The starting design is a nanobody that sits against the strands of CyaY, an iron-sulfur cluster assembly protein from Alteromonadales, mainly through CDR2 and CDR3. Every structure and outcome here reflects a computed view of the interface, not a laboratory measurement.

Target sequence: MALDHSQYHQLADAVLDHITATIDDADLDLDYEQAGNVLELECADDSQIIINKQEAMNQIWVATKFGGFHFSYEEGEWKDDRSGVELYGFLAEAITKQGGEVIRF

Starting design: QWQLVESGGGLVQAGGSLRLSCTASGFIGGPINSAWYRQTAGNEREWVAFIDDDGITMYAKSVKGRFTISRDNAKNTVYLQMNSLKPEDTAVYYCATAAPDSGGLFRLHWGQGTPVTVSS

Residues are numbered sequentially along each chain. In CDR2, binder F50, D52 and M58 cover target W61 and H70, while binder D54 pairs with target R82. In CDR3, binder L105 to L108 run beside target D45 to Q48 and also reach target E42, I50 and A63 to K65. Each design is made from and compared with the reference, the best design so far.

## Design 1

Does D54→Q in the binder's CDR2 favour or disfavour binding?

Result: It is predicted to do neither, so the start remains the reference. The salt bridge to target R82 becomes a hydrogen bond, which suggests that a neutral polar partner serves this loop arginine about as well as a charged one.

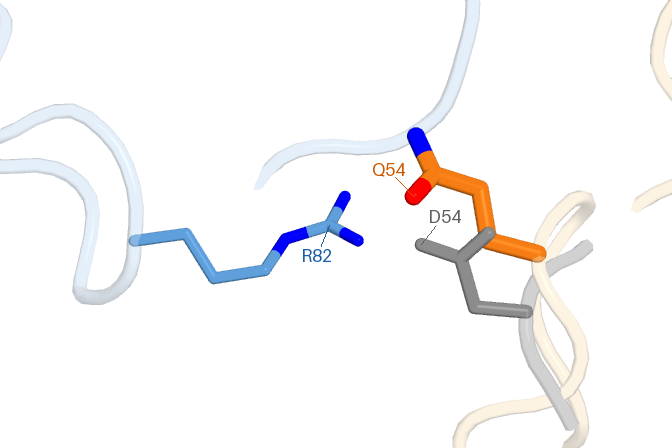
D54→Q beside target R82, with the old side chain gray, the new one orange and target residues blue. Throughout, dashed lines are the polar contacts of just the one model drawn; the discussion ignores those that don't recur across predictions.

## Design 2

Is the variant with F106→S and L108→N in CDR3 a weaker or stronger partner?

Result: Weaker, by prediction. In the reference, binder F106 rests against target I50, A63, T64 and K65, and binder L108 against target I50. The variant has no reliable pose. Small polar side chains probably cover this patch poorly, though the two effects cannot be separated.

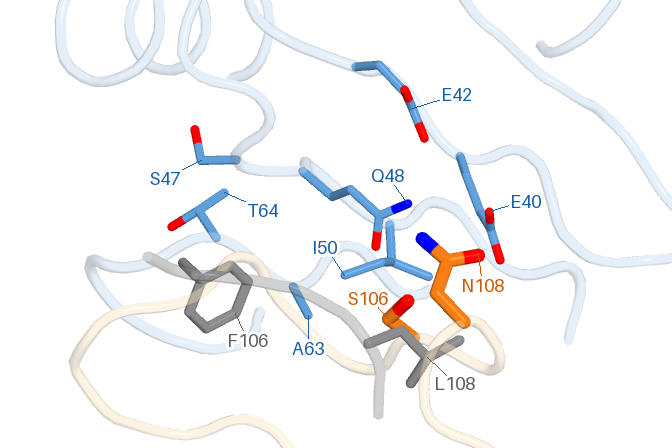
F106→S and L108→N overlaid on the reference pose, near target Q48, I50 and A63.

## Design 3

Classify binding after F106→L alone as increased, decreased or unchanged.

Result: Decreased, as modelled. Leucine keeps the position hydrophobic, yet the binder can no longer be placed with confidence. The size and flat shape of phenylalanine seem to matter against target A63 to K65.

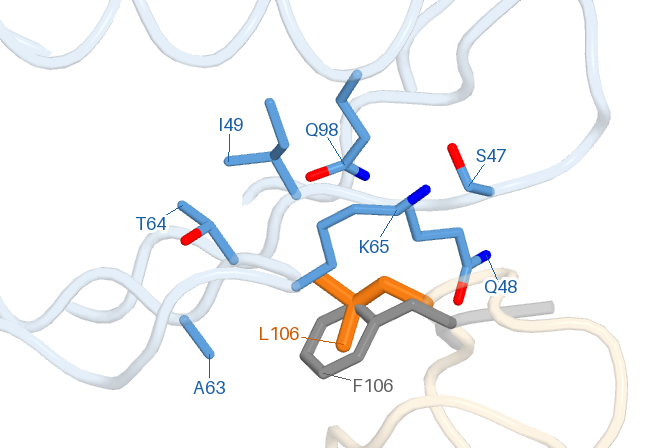
F106→L with target Q48, A63, T64 and K65.

## Design 4

Comment on whether M58→A in CDR2 with R107→K in CDR3 favours or disfavours binding.

Result: The pair does neither in the prediction and is not kept. Binder A58 only grazes the target, and binder K107 lacks arginine's salt bridge to target E42 and hydrogen bond to the target D46 backbone. The pose shifts, taking binder W47 off target W61 and binder D52 off target H70. These losses do not explain the even outcome.

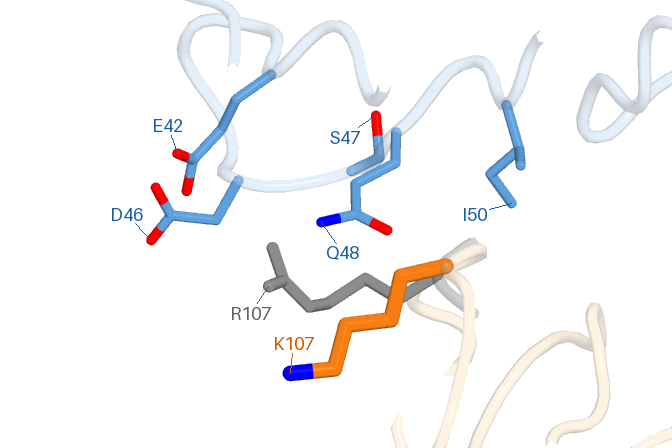
R107→K with target E42, D46 and Q48.

## Design 5

Do F106→Y and R107→G make a weaker or stronger partner?

Result: Weaker, the prediction suggests. No dependable pose emerges. Tyrosine adds a hydroxyl to the ring, while glycine removes the side chain that reaches target E42 and may loosen CDR3. Either mutation could be responsible.

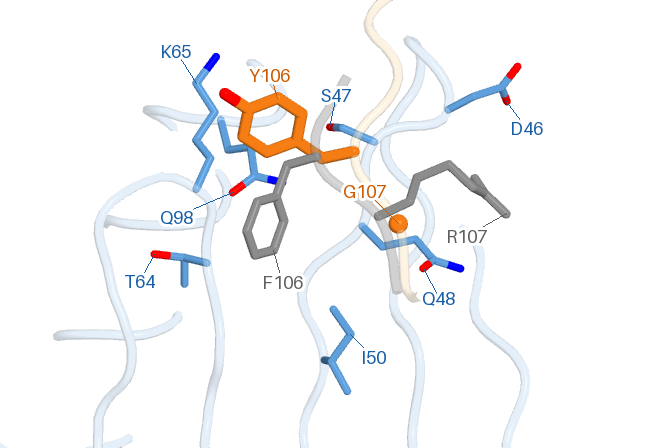
F106→Y and R107→G overlaid on the reference pose, near target D46, Q48 and K65.

## Design 6

Is binding increased, decreased or unchanged by M58→A alone?

Result: Predicted binding is increased, and this becomes the reference. Alanine still meets target M57 and W61 but leaves target H70, which now hydrogen-bonds to binder D52 and touches binder I56. Removing bulk may let these neighbours settle, although binder W47 loses target W61 and binder F106 loses target I50. By comparison, R107→K appears to cancel this benefit in Design 4.

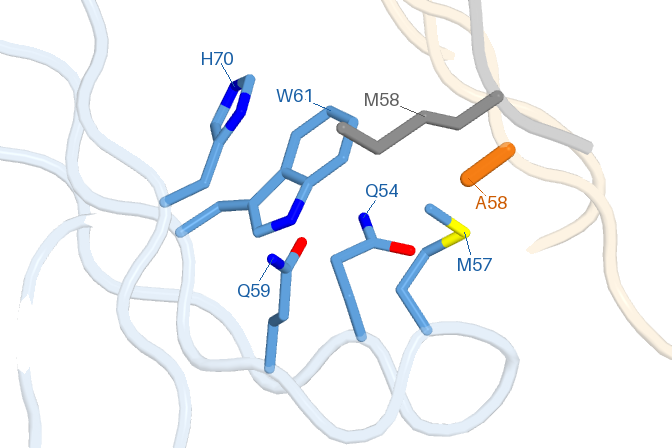
M58→A with target M57, W61 and H70.

## Design 7

Does F106→N favour or disfavour binding?

Result: It strongly disfavours predicted binding. Binder F106 makes a backbone hydrogen bond with target Q48 and lies along target A63 to K65; with asparagine, the placement is uncertain. A short amide presumably cannot replace the ring's broad nonpolar face.

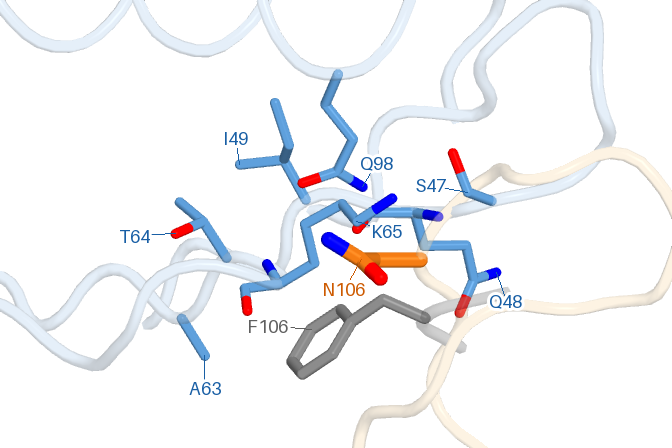
F106→N overlaid on the reference pose, near target Q48, A63, T64 and K65.

## Design 8

Is the variant with N33→Q in CDR1 and I56→R in CDR2 a weaker or stronger partner?

Result: Stronger, as computed, and both mutations enter the reference. Binder R56 keeps isoleucine's contact with target H70, extends over target W61 and forms a salt bridge with target D81, despite the like charge of target R82 nearby. Binder residue 33 eases off target A63, while binder I32 gains target A63 and G67, and binder F50 gains target N52. The arginine offers a plausible explanation, but neither mutation is tested alone.

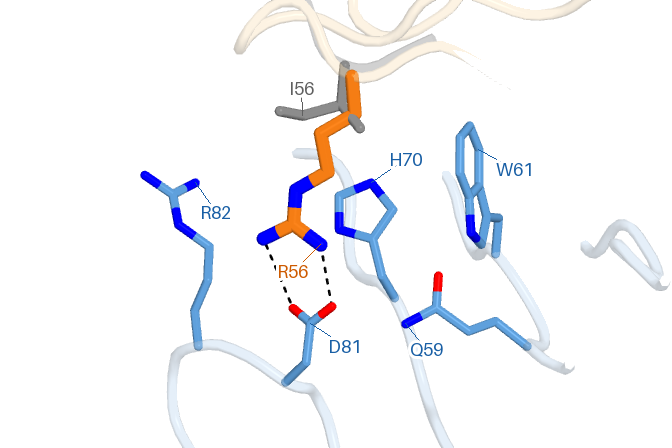
I56→R with target W61, H70, D81 and R82.

## Design 9

Classify the effect of D52→Q with D53→T, both in CDR2, on binding.

Result: Essentially unchanged in the prediction, so neither is kept. Binder Q52 preserves the contact with target W61 and the hydrogen bond to target H70, suggesting that the charge is dispensable. Binder D53 only brushes target G67 and G68, so threonine gives up little by losing touch.

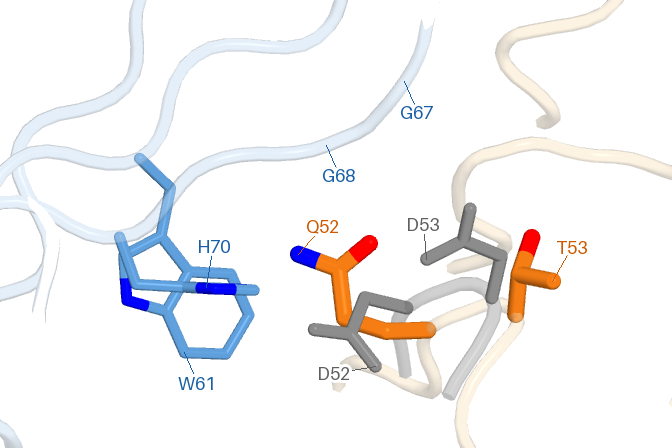
D52→Q and D53→T with target W61, G67, G68 and H70.

## Design 10

Comment on whether D53→P with R107→Q favours or disfavours binding.

Result: The pair is predicted to disfavour it strongly. Binder Q107 still bonds to the target D46 backbone and lies against target Q48, but the salt bridge to target E42 is gone. Binder P53 makes no lasting contact and may distort CDR2. Both the lost charge and the constrained backbone could contribute.

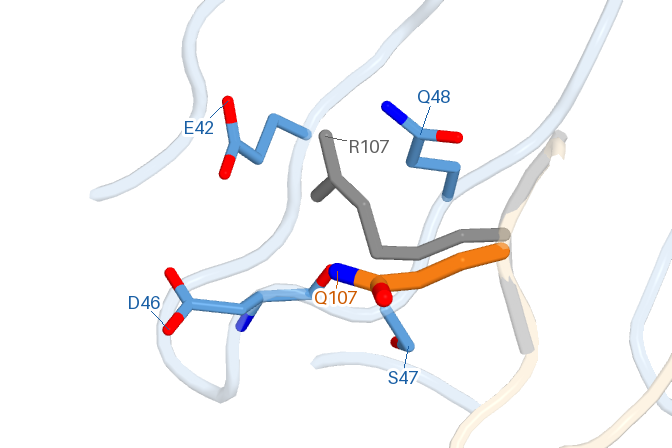
R107→Q with target E42, D46 and Q48.

## Design 11

Is the R107→Y variant a weaker or stronger partner?

Result: Weaker, as modelled. Tyrosine merely skims target D46 and Q48, without arginine's backbone hydrogen bond or its salt bridge to target E42. This single mutation supports the idea that the acidic patch prefers a long, positive hydrogen-bond donor to aromatic bulk.

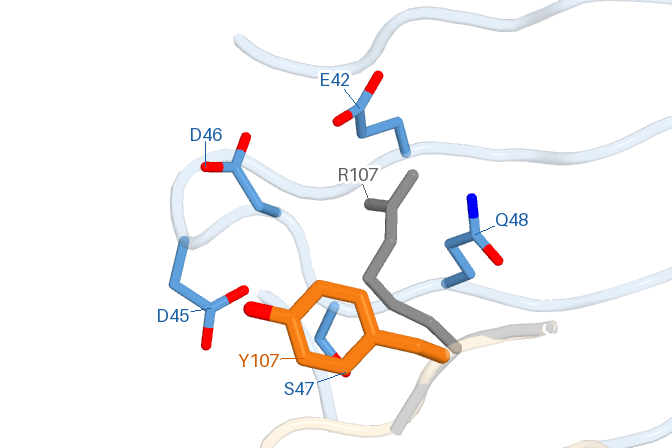
R107→Y with target E42, D45, D46 and Q48.

## Design 12

Is binding increased, decreased or unchanged by D52→Y?

Result: Decreased, by prediction. Tyrosine lies against target W61 and H70 but drops the hydrogen bond to the histidine. Binder I32 and F50 lose the contacts gained in Design 8, while binder P31 meets target K65 to G67. The large ring may nudge the loops into a poorer fit.

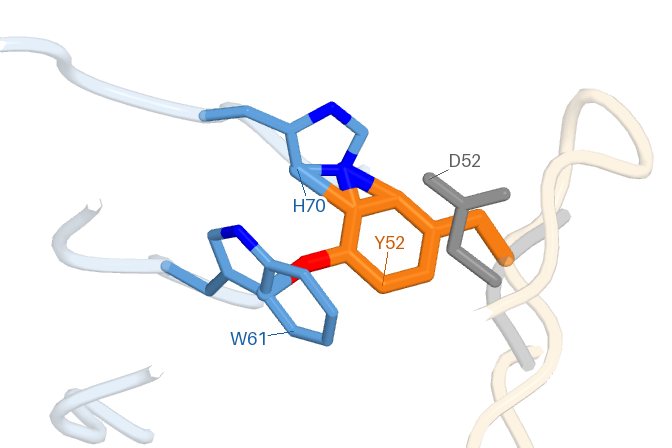
D52→Y with target W61 and H70.

## Design 13

Do R56→S and F106→H together favour or disfavour binding?

Result: They disfavour computed binding. Binder S56 loses the salt bridge to target D81 and scarcely reaches target W61 and H70. Binder H106 keeps the backbone pairing with target Q48 and adds hydrogen bonds to the backbone of target Q48 and T64, but leaves target A63. The new polar contacts apparently do not offset the combined losses.

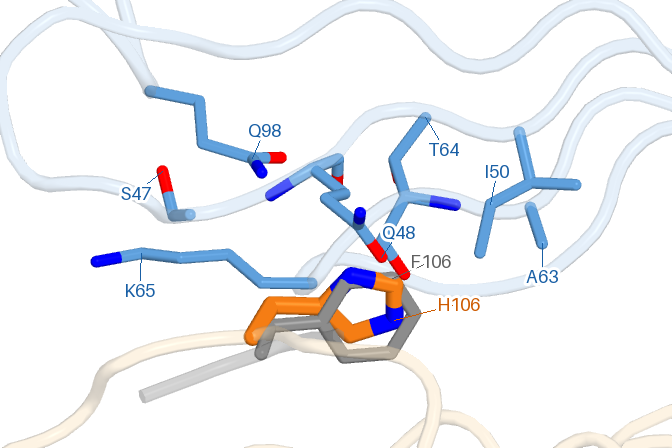
F106→H with target Q48, A63, T64 and K65.

## Design 14

Does A98→T in CDR3 make a weaker or stronger partner?

Result: A weaker one is predicted. Alanine sits at the fringe of target I50 and A63, whereas threonine presses on target A63. Binder I32 loses target A63 and G67, and binder F50 loses target N52. Despite gains elsewhere, the branched side chain may displace more useful contacts.

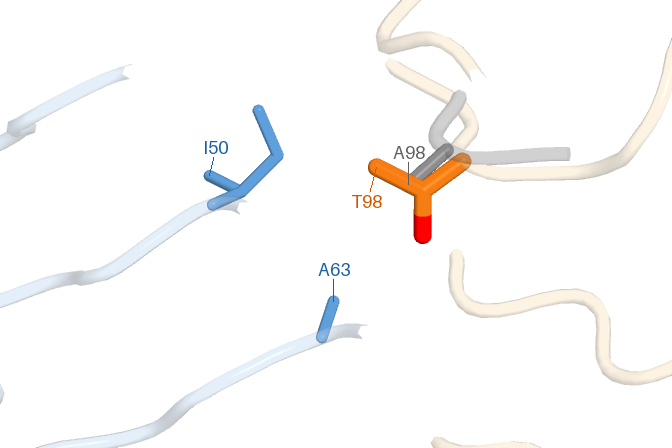
A98→T with target I50 and A63.

## Design 15

Classify the effect of A98→G with F106→Y on binding.

Result: Decreased, in the prediction. Binder Y106 retains the backbone bond to target Q48 and much of the ring's packing, while binder G98 has no stable contact. The Design 8 gains at binder I32 and F50 again disappear. Glycine's flexibility or tyrosine's hydroxyl could be the cause; the contacts do not settle which.

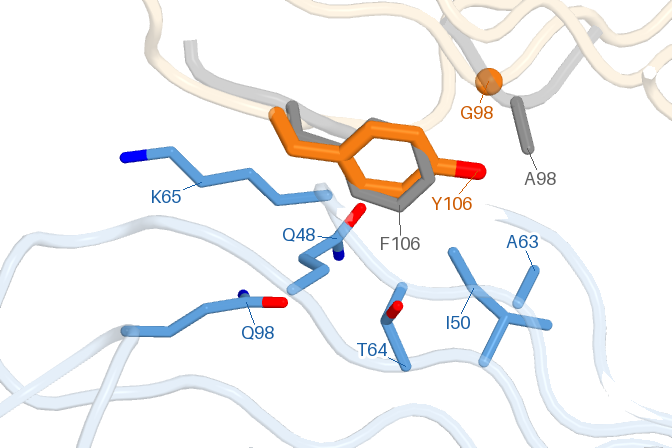
F106→Y and A98→G with target Q48, I50, A63 and K65.

## Design 16

Comment on whether F106→T with R107→G favours or disfavours binding.

Result: The pair sharply disfavours modelled binding. It removes both the ring that lies along target A63 to K65 and the charge that meets target E42, and no trustworthy pose remains. CDR3 probably loses its main grip.

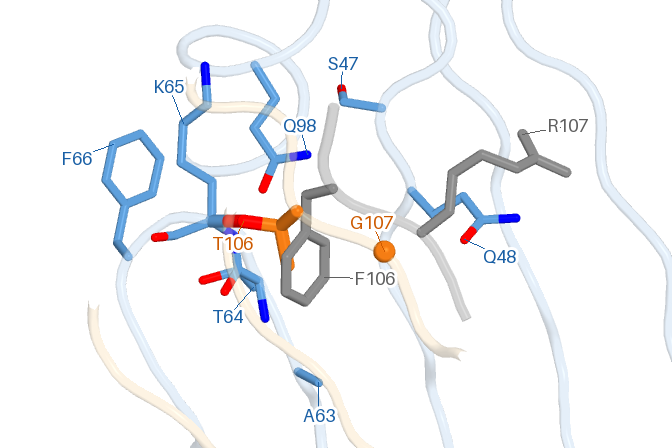
F106→T and R107→G overlaid on the reference pose, near target Q48, A63 and K65.

## Design 17

Is the variant with Y59→F in CDR2 a weaker or stronger partner?

Result: Apparently neither, by prediction, and the reference stands. Binder Y59 has no persistent target contact, and phenylalanine only brushes target A56. The hydroxyl seems to matter little at this edge of the interface.

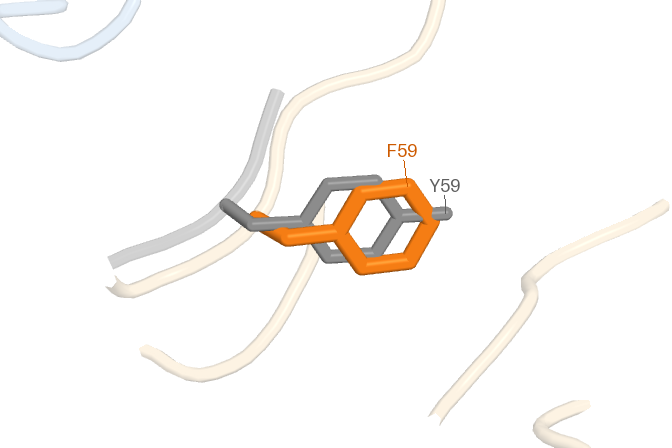
Y59→F, with no target residue close enough to be drawn.

## Design 18

Is binding increased, decreased or unchanged by T57→F in CDR2 with R107→W?

Result: Greatly decreased, as computed. The variant cannot be placed reliably. Tryptophan cannot supply arginine's salt bridge to target E42, and phenylalanine adds bulk where binder T57 lightly touches target M57 and W61. The loss fits the other arginine replacements, but crowding in CDR2 may contribute.

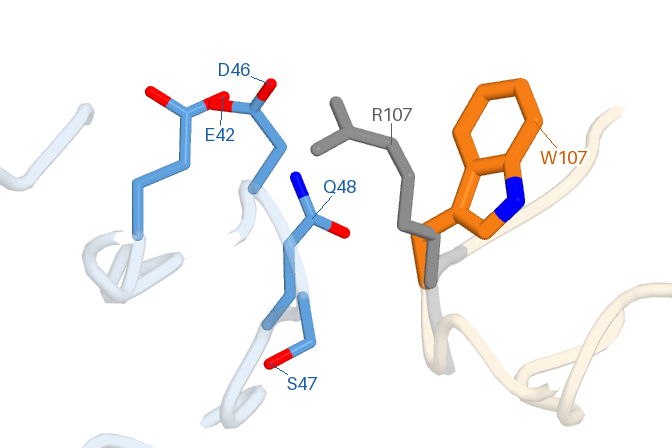
R107→W with target E42, D46 and Q48.

## Design 19

Do D52→S in CDR2 and P100→T in CDR3 favour or disfavour binding?

Result: They strongly favour predicted binding, and both join the reference. Binder S52 gives up target W61 but rests against target H70 and keeps the hydrogen bond to it. Binder T100 just reaches target K65, where proline has no regular contact. New hydrogen bonds link binder D53 to the target G68 backbone and the binder G104 backbone to target K65, and binder A58 meets target Q54. A smaller residue may seat CDR2 better, and removing proline may let CDR3 adjust, but neither effect is isolated.

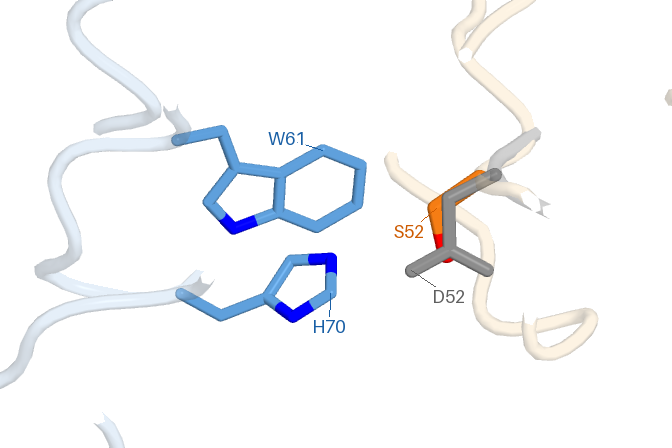
D52→S with target W61 and H70.

## What the predictions favour

Design 19 ranks best overall, far above the start, with a confidently predicted interface. It carries N33→Q, D52→S, I56→R, M58→A and P100→T.

Final design: QWQLVESGGGLVQAGGSLRLSCTASGFIGGPIQSAWYRQTAGNEREWVAFISDDGRTAYAKSVKGRFTISRDNAKNTVYLQMNSLKPEDTAVYYCATAATDSGGLFRLHWGQGTPVTVSS

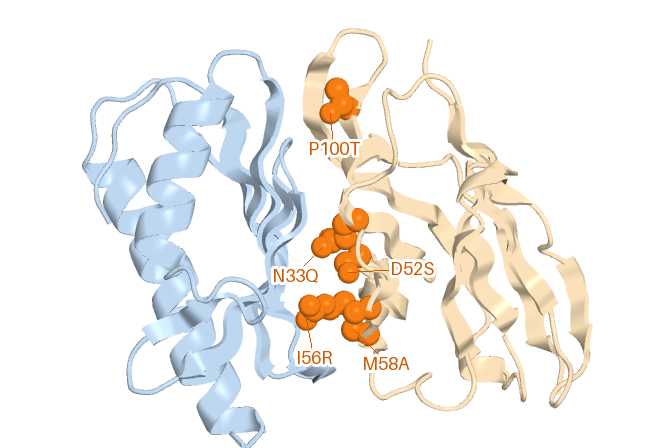
The final complex, with the target pale blue, the binder pale orange and side chains that differ from the start as orange spheres.

In CDR3, the predictions favour phenylalanine at binder position 106, lying along target A63 to K65, and arginine at binder 107, meeting target E42 and D46. The backbones of binder F106 and L108 bond to target Q48, and the leucine covers target I50. Every design replacing the phenylalanine ranks lower, and even lysine seems an incomplete substitute for the arginine.

In CDR2, they favour a small residue at binder position 58 and a compact polar one at 52 that can hydrogen-bond to target H70. Arginine at binder 56 spans target W61 and H70 and reaches target D81, although its benefit, like that of binder Q33, S52 and T100, is seen only in paired mutations. Binder positions 54 and 59 tolerate the mild changes tried.

The changes to avoid, on these predictions, are losing the phenyl ring at binder position 106, losing the arginine at 107, placing a bulky ring at 52 and adding a branched side chain at 98.